A binder at this site on PqqD (coenzyme PQQ synthesis protein D, from Couchioplanes caeruleus) faces two kinds of chemistry at once. The edge of a β-strand offers backbone hydrogen bonds, while the neighbouring helix mixes nonpolar side chains with acidic ones. All structures and binding effects described here are computed, and none is measured.

Target sequence: MYPTSVPTALLDVRVRRIGGDFLLSRADRSYSLSDSAAFIWQQIDGRRDATEIAHRLAAEYEVATDAALADTLGVLHELTGLGLLGHAETQTGTGA

Starting nanobody, numbered sequentially along its chain: EVQLVESGGGLVQAGGSLRLSCVASGIPPSSYQMAWYRQPPGNERDWVATIGVYISEYADSVKGRFTVSRDNAKNTLYLQMNSLEPEDTATYYCWDNVRDIWGQGTLVTVSS

In silico complex, binder last:
Amino acid sequence: MYPTSVPTALLDVRVRRIGGDFLLSRADRSYSLSDSAAFIWQQIDGRRDATEIAHRLAAEYEVATDAALADTLGVLHELTGLGLLGHAETQTGTGA
Amino acid sequence: EVQLVESGGGLVQAGGSLRLSCVASGIPPSSYQMAWYRQPPGNERDWVATIGVYISEYADSVKGRFTVSRDNAKNTLYLQMNSLEPEDTATYYCWDNVRDIWGQGTLVTVSS
Repeated sequence: MYPTSVPTALLDVRVRRIGGDFLLSRADRSYSLSDSAAFIWQQIDGRRDATEIAHRLAAEYEVATDAALADTLGVLHELTGLGLLGHAETQTGTGA
Repeated sequence: EVQLVESGGGLVQAGGSLRLSCVASGIPPSSYQMAWYRQPPGNERDWVATIGVYISEYADSVKGRFTVSRDNAKNTLYLQMNSLEPEDTATYYCWDNVRDIWGQGTLVTVSS
């Protein structure tokens, strides 16, 4: 994931909120997202790039833009590795 | 060298709760995934949960009952187990995915 990457959620990911927790479900697995990861997920619309999402995160949590960008890219990286993003440009292809 | 030591196992009645700990020693990587597995008596080791930096993942069999967390200051991974059932009886292991290192395990026995 790069600052200019435009993430898209897979259509078969289900979202649930249970007792304040933000959960995603896909393929008989469940994923618990931290508050900031949940916020980032909610910003994914197939049109915003990672930089725009990071600006929104920085504004919401009152943190520095550089820190927000690092968190946003980290969350998007984990979502990609978990197979939860439907449109992913991979830099390295297959491998470690 | 990194070593993993699980603790907190024991005998508990069905419906009860138990908290497992996994203490890691050594230098952890900055992007660090660890997991809990369990091995029921006479069966193969099954995946339970994985904790990432931002996102935690759970098997369907434990969702809503088990929660993973970590305390980075103590290099400790936790597994909070609630609403325990007899089928949760197993030896629980933590696993460092990056280094492919297993702990020695801690036995959990859930009685009816």

The nanobody's CDR2 loop meets both surfaces. Its Y54, S56 and Y58 pair backbone to backbone with target S34, S32 and S30. Binder Y54 and I55 lie against the helix, and E57 forms a salt bridge with target R29. Each mutant is compared with the parent sequence, the best design up to that point.

## Mutant 1: positions 54, 55 and 56

With Y54→E, I55→T and S56→D, predicted binding is greatly reduced, and no reliable pose emerges. In the parent, Y54 covers target D71, G74, V75 and E78, while I55 nestles among Y31, L33, E78, L79 and L82. The replacements probably sacrifice nonpolar contact while bringing negative charge near an acidic helix.

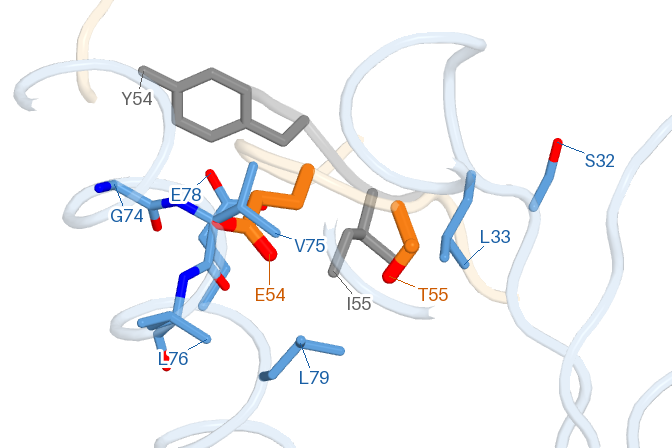
Y54→E and I55→T laid onto the parent's pose near target L33, V75 and E78, with old side chains gray, new ones orange and target residues blue. Dashes in these pictures mark polar contacts in a single prediction; the description keeps to bonds found in a majority of the models.

## Mutant 2: positions 55 and 57

I55→V with E57→D is expected to give a much weaker binder. Each side chain loses a carbon, which could loosen the fit against target L79 and L82 and strain the salt bridge to R29. The placement is too uncertain to confirm either effect.

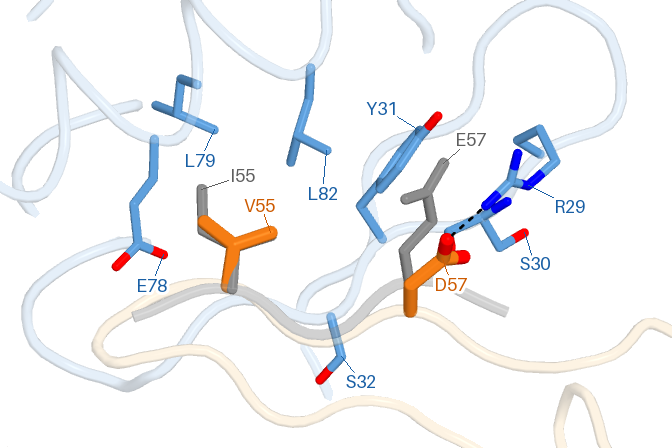
I55→V and E57→D with target R29, Y31, L79 and L82.

## Mutant 3: positions 29 and 97

P29→D in CDR1 and N97→E in CDR3 leave predicted binding essentially unchanged. Neither position touches the target consistently, before or after, and the parent is kept.

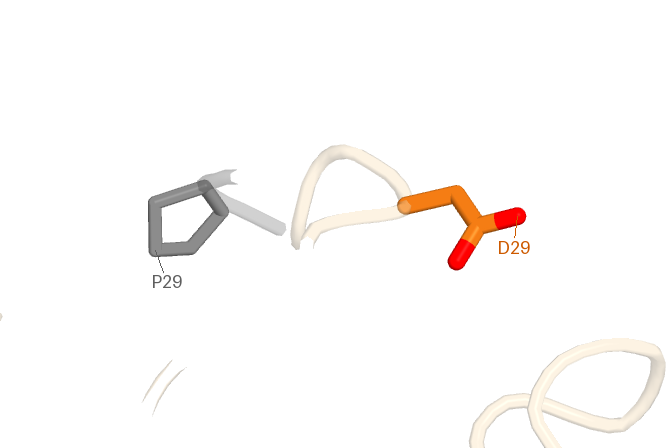
P29→D, with the parent laid onto the new pose and no target residue close enough to draw.

## Mutant 4: positions 52, 54 and 58

Predicted binding falls sharply with G52→K, Y54→K and Y58→W, and the pose becomes uncertain. Lysines might seem to suit target D71 and E78, but the Y54 ring and its hydrogen bond to D71 are gone. The added bulk at 52 or 58 may also contribute.

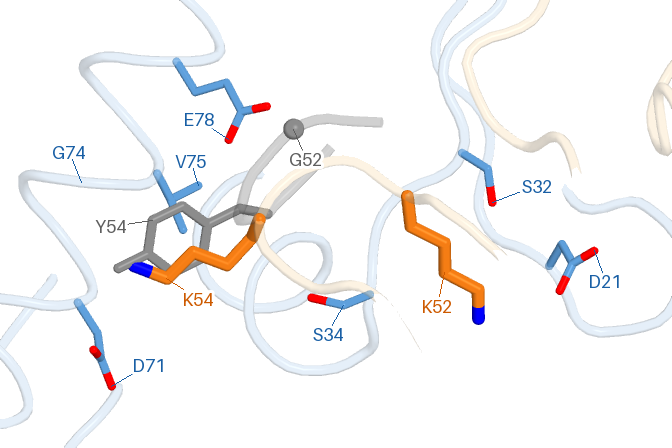
Y54→K and G52→K near target D71, V75 and E78.

## Mutant 5: positions 52, 56 and 58

The combination G52→P, S56→I and Y58→F is expected to be a far weaker binder. No dependable arrangement is found. Proline restricts the backbone where glycine was flexible and might disturb the strand pairing that follows, though its effect is not isolated.

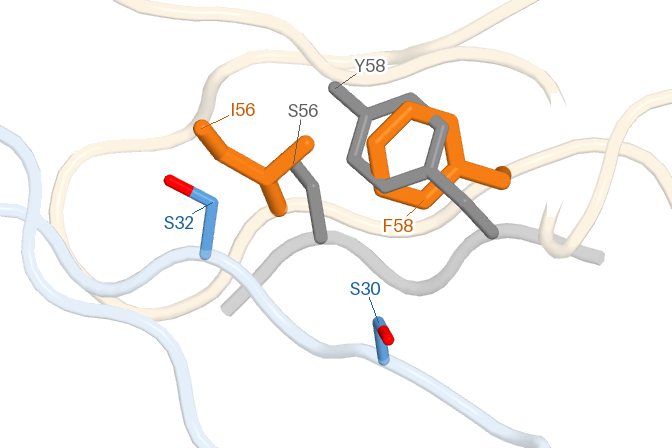
S56→I and Y58→F beside target S30 and S32.

## Mutant 6: positions 52, 54 and 56

G52→A, Y54→W and S56→F greatly reduce predicted binding. The parent's G52 only grazes target E78, while Y54 and S56 pair with the strand. All three grow larger, but without a trustworthy pose the contacts cannot identify the cause.

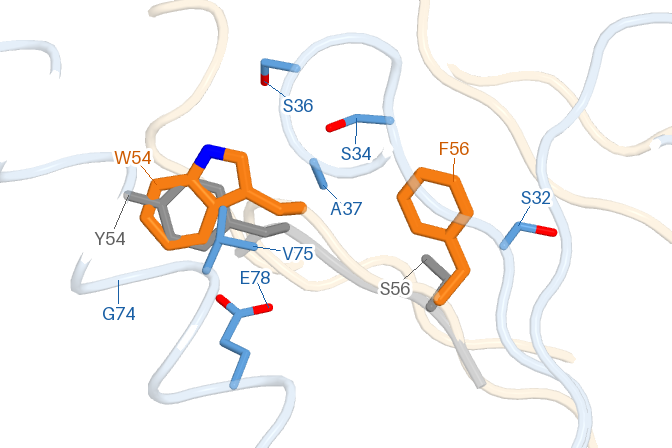
Y54→W and S56→F near target S32, S34, V75 and E78.

## Mutant 7: positions 54 and 56

With Y54→W and S56→K, predicted binding is about the same, and the parent stays. W54 loses the contact with target D71 but still covers G74, V75 and E78, and both residues keep their strand pairing. Tryptophan can therefore fit, which points to A52 or F56 as the trouble in mutant 6.

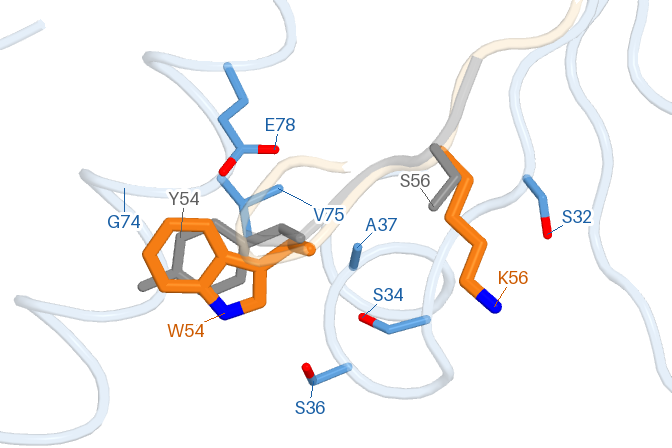
Y54→W and S56→K near target S32, S34, V75 and E78.

## Mutant 8: positions 54 and 56

Y54→L plus S56→T is expected to yield a much weaker binder, one with no well-defined position. Leucine is nonpolar but lacks a flat face to lay over target G74 and V75. Threonine's branch could also matter.

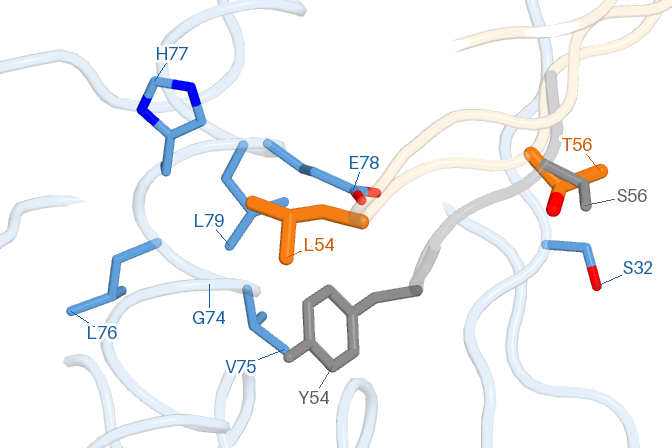
Y54→L and S56→T laid onto the parent's pose, with target S32, G74, V75 and E78.

## Mutant 9: positions 54 and 57

For Y54→L and E57→K, predicted binding is heavily reduced, and the pose is unresolved. Besides removing the ring, this mutant puts a positive charge where glutamate paired with target R29, probably turning attraction into repulsion.

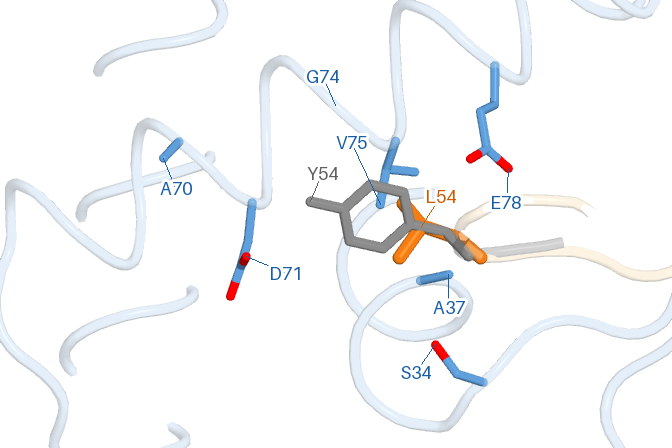
Y54→L laid onto the parent's pose near target D71, G74, V75 and E78.

## Mutant 10: positions 53 and 56

V53→G and S56→A reduce predicted binding. The backbone hydrogen bonds to target E78 and S32 survive, so the contacts do not explain the decline. Glycine may make the loop more flexible and costlier to order.

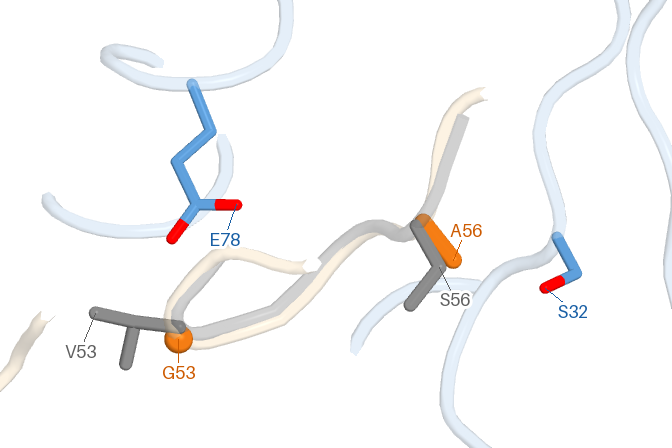
V53→G and S56→A with target E78 and S32.

## Mutant 11: positions 52 and 56

G52→L with S56→K is expected to be a much stronger binder. Where glycine merely brushed target E78, leucine rests against both E78 and L82, extending the nonpolar contact. K56 keeps the backbone pairing with S32. The new packing suggests that leucine contributes most, although it is not tested alone. This mutant becomes the parent sequence.

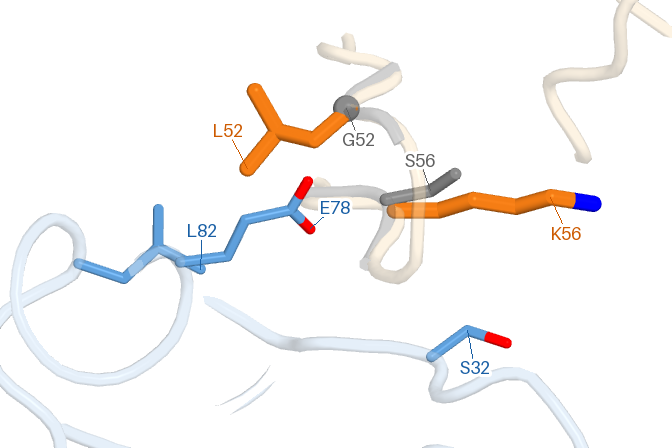
G52→L and S56→K with target E78, L82 and S32.

## Mutant 12: positions 52 and 58

Predicted binding is greatly reduced by L52→I and Y58→F. Yet I52 still meets target E78 and L82, and F58 still pairs with S30. The contacts leave open whether the shifted branch or the missing hydroxyl is responsible.

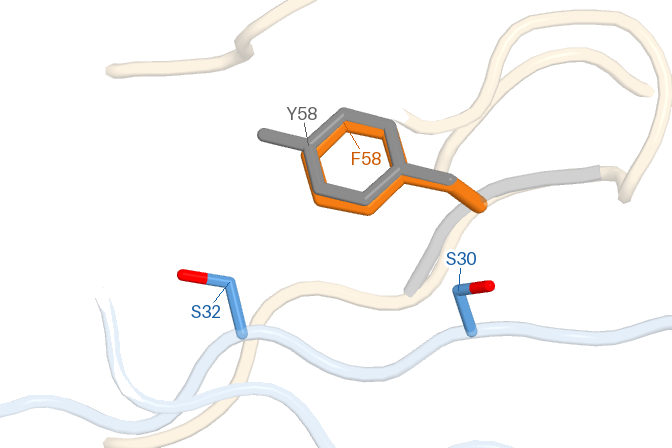
Y58→F beside target S30 and S32.

## Mutant 13: positions 54, 56 and 58

Y54→G, K56→F and Y58→F are expected to make a far weaker binder, with no credible pose. All three strand-pairing residues change, and glycine leaves no side chain to cover the helix, a plausible part of the loss.

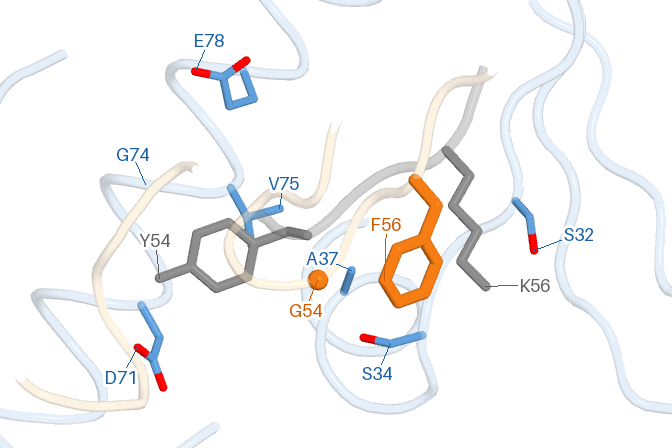
Y54→G and K56→F near target S32, S34, G74 and V75.

## Mutant 14: positions 54, 56 and 58

With Y54→R, K56→T and Y58→L, predicted binding drops steeply, and the nanobody cannot be placed reliably. Arginine could in principle pair with target D71 or E78, but any such attraction seems insufficient in a mutant that gives up two aromatic rings.

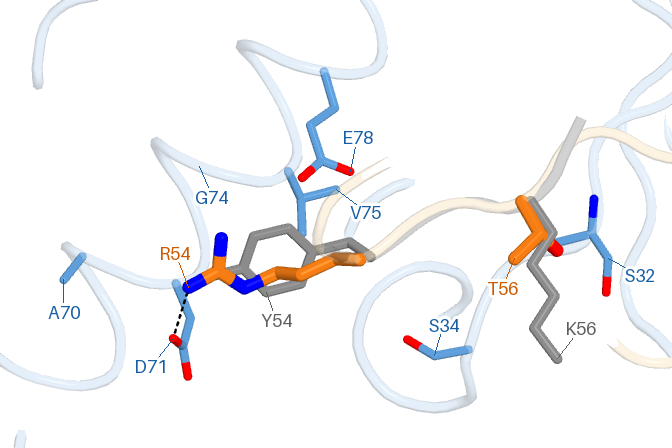
Y54→R and K56→T near target S32, D71 and E78.

## Mutant 15: positions 52 and 55

L52→V and I55→F greatly reduce predicted binding and leave the pose in doubt. Valine may fall short of target L82, while phenylalanine may crowd the space that isoleucine fills between strand and helix.

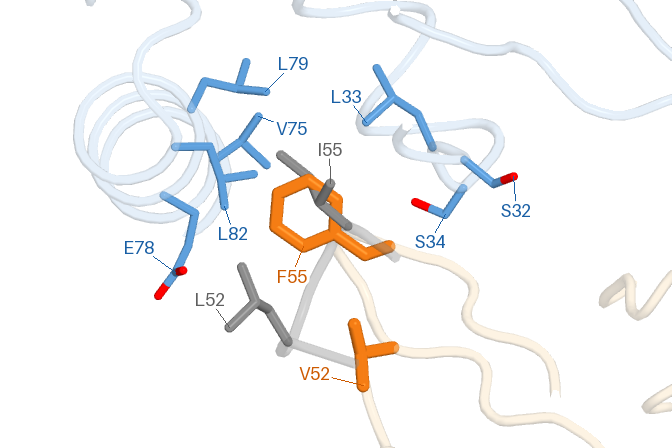
L52→V and I55→F among target L33, E78, L79 and L82.

## Mutant 16: positions 55 and 59

I55→F with A59→H is also expected to be a much weaker binder, and its placement is unclear. The parent's A59 only skims target D28. Phenylalanine, shared with mutant 15, is the likelier cause, though neither mutant isolates it.

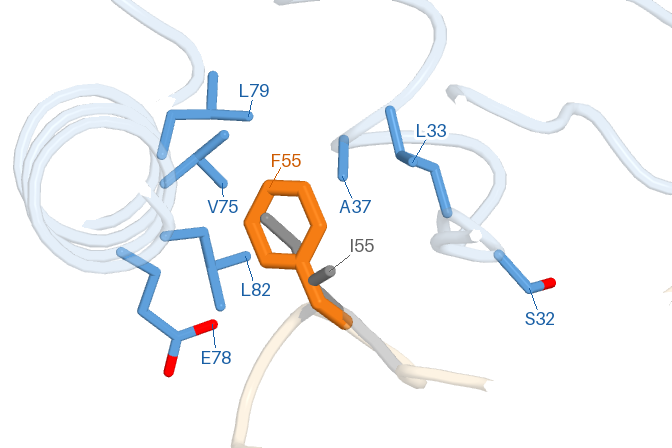
I55→F among target L33, V75, L79 and L82.

## Mutant 17: positions 28, 29 and 54

With P28→T, P29→D and Y54→W, predicted binding is improved. W54 lacks tyrosine's hydrogen bond to target D71, but spans D71, G74, V75 and E78 and gains a further hydrogen bond with S34. The CDR1 residues make no lasting contact, though they might act indirectly. Since W54 brought no net gain in mutant 7, the credit remains shared. All three replacements enter the parent sequence.

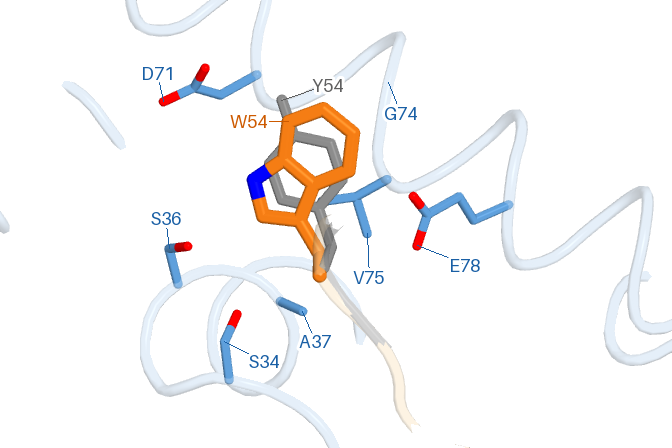
Y54→W with target S34, D71, G74, V75 and E78.

## Mutant 18: positions 53 and 100

Predicted binding is practically unchanged by V53→I and D100→N, so neither is retained. Position 53 still bonds to target E78 through its backbone, and position 100 in CDR3 has no stable contact in either form.

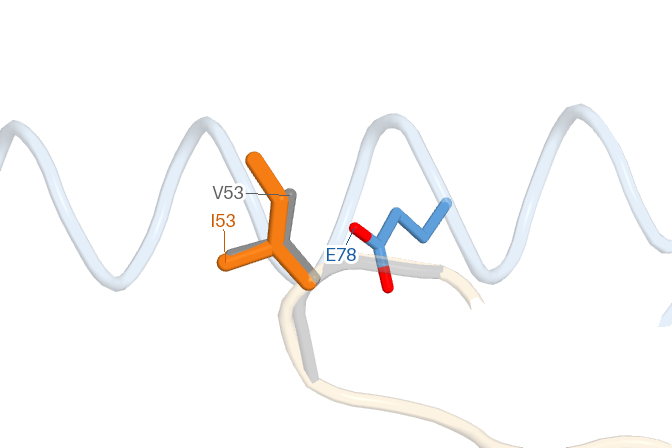
V53→I beside target E78.

## Mutant 19: positions 53, 98 and 100

V53→I, V98→K and D100→N give what is expected to be a weaker binder. Only V98→K distinguishes it from mutant 18, which implicates the lysine, although neither residue at 98 steadily touches the target. Binder Y32 even gains packing and a hydrogen bond with target E78, so the contacts do not account for the loss.

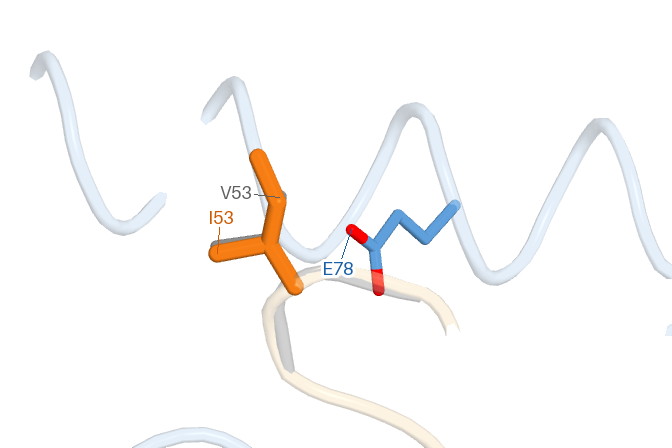
V53→I in this mutant, next to target E78.

## What the site asks of a binder

The best design is mutant 17, which carries P28→T, P29→D, G52→L, Y54→W and S56→K. Its interface is modelled with confidence, and it is expected to be a much stronger binder than the starting nanobody.

Final sequence: EVQLVESGGGLVQAGGSLRLSCVASGITDSSYQMAWYRQPPGNERDWVATILVWIKEYADSVKGRFTVSRDNAKNTLYLQMNSLEPEDTATYYCWDNVRDIWGQGTLVTVSS

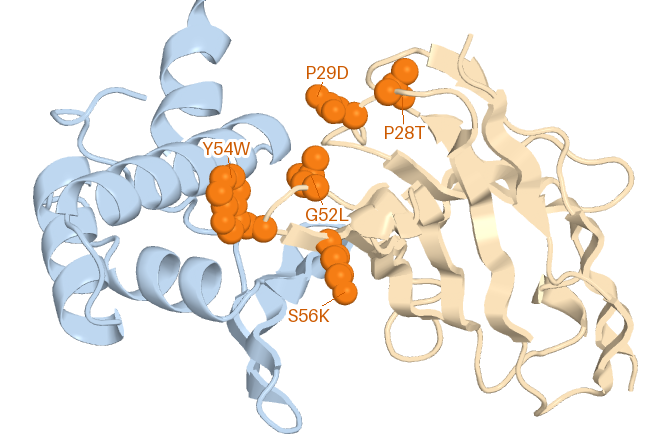
The final complex, with the target pale blue, the binder pale orange and side chains that differ from the start as orange spheres.

The predictions favor a CDR2 that pairs with the target strand through the backbones of positions 54, 56 and 58 while covering the adjacent helix. They favor leucine at 52 against target E78 and L82, tryptophan or tyrosine at 54 over G74 and V75, and isoleucine at 55 between strand and helix. Position 53 accepts valine or isoleucine, and 56 accepts serine or lysine. Glutamate at 57 complements target R29, and tyrosine is the safest choice at 58. Framework residues W47, D60 and K63 add contacts with target R29, D28 and S30, respectively.

The predictions disfavor losing the ring at 54, resizing 55, shortening or reversing the charge of 57, and placing lysine at 98. Most of these lessons come from combined replacements and remain inferences. Together they suggest that this helix, despite its acidic residues, is best met by closely fitted nonpolar and aromatic side chains.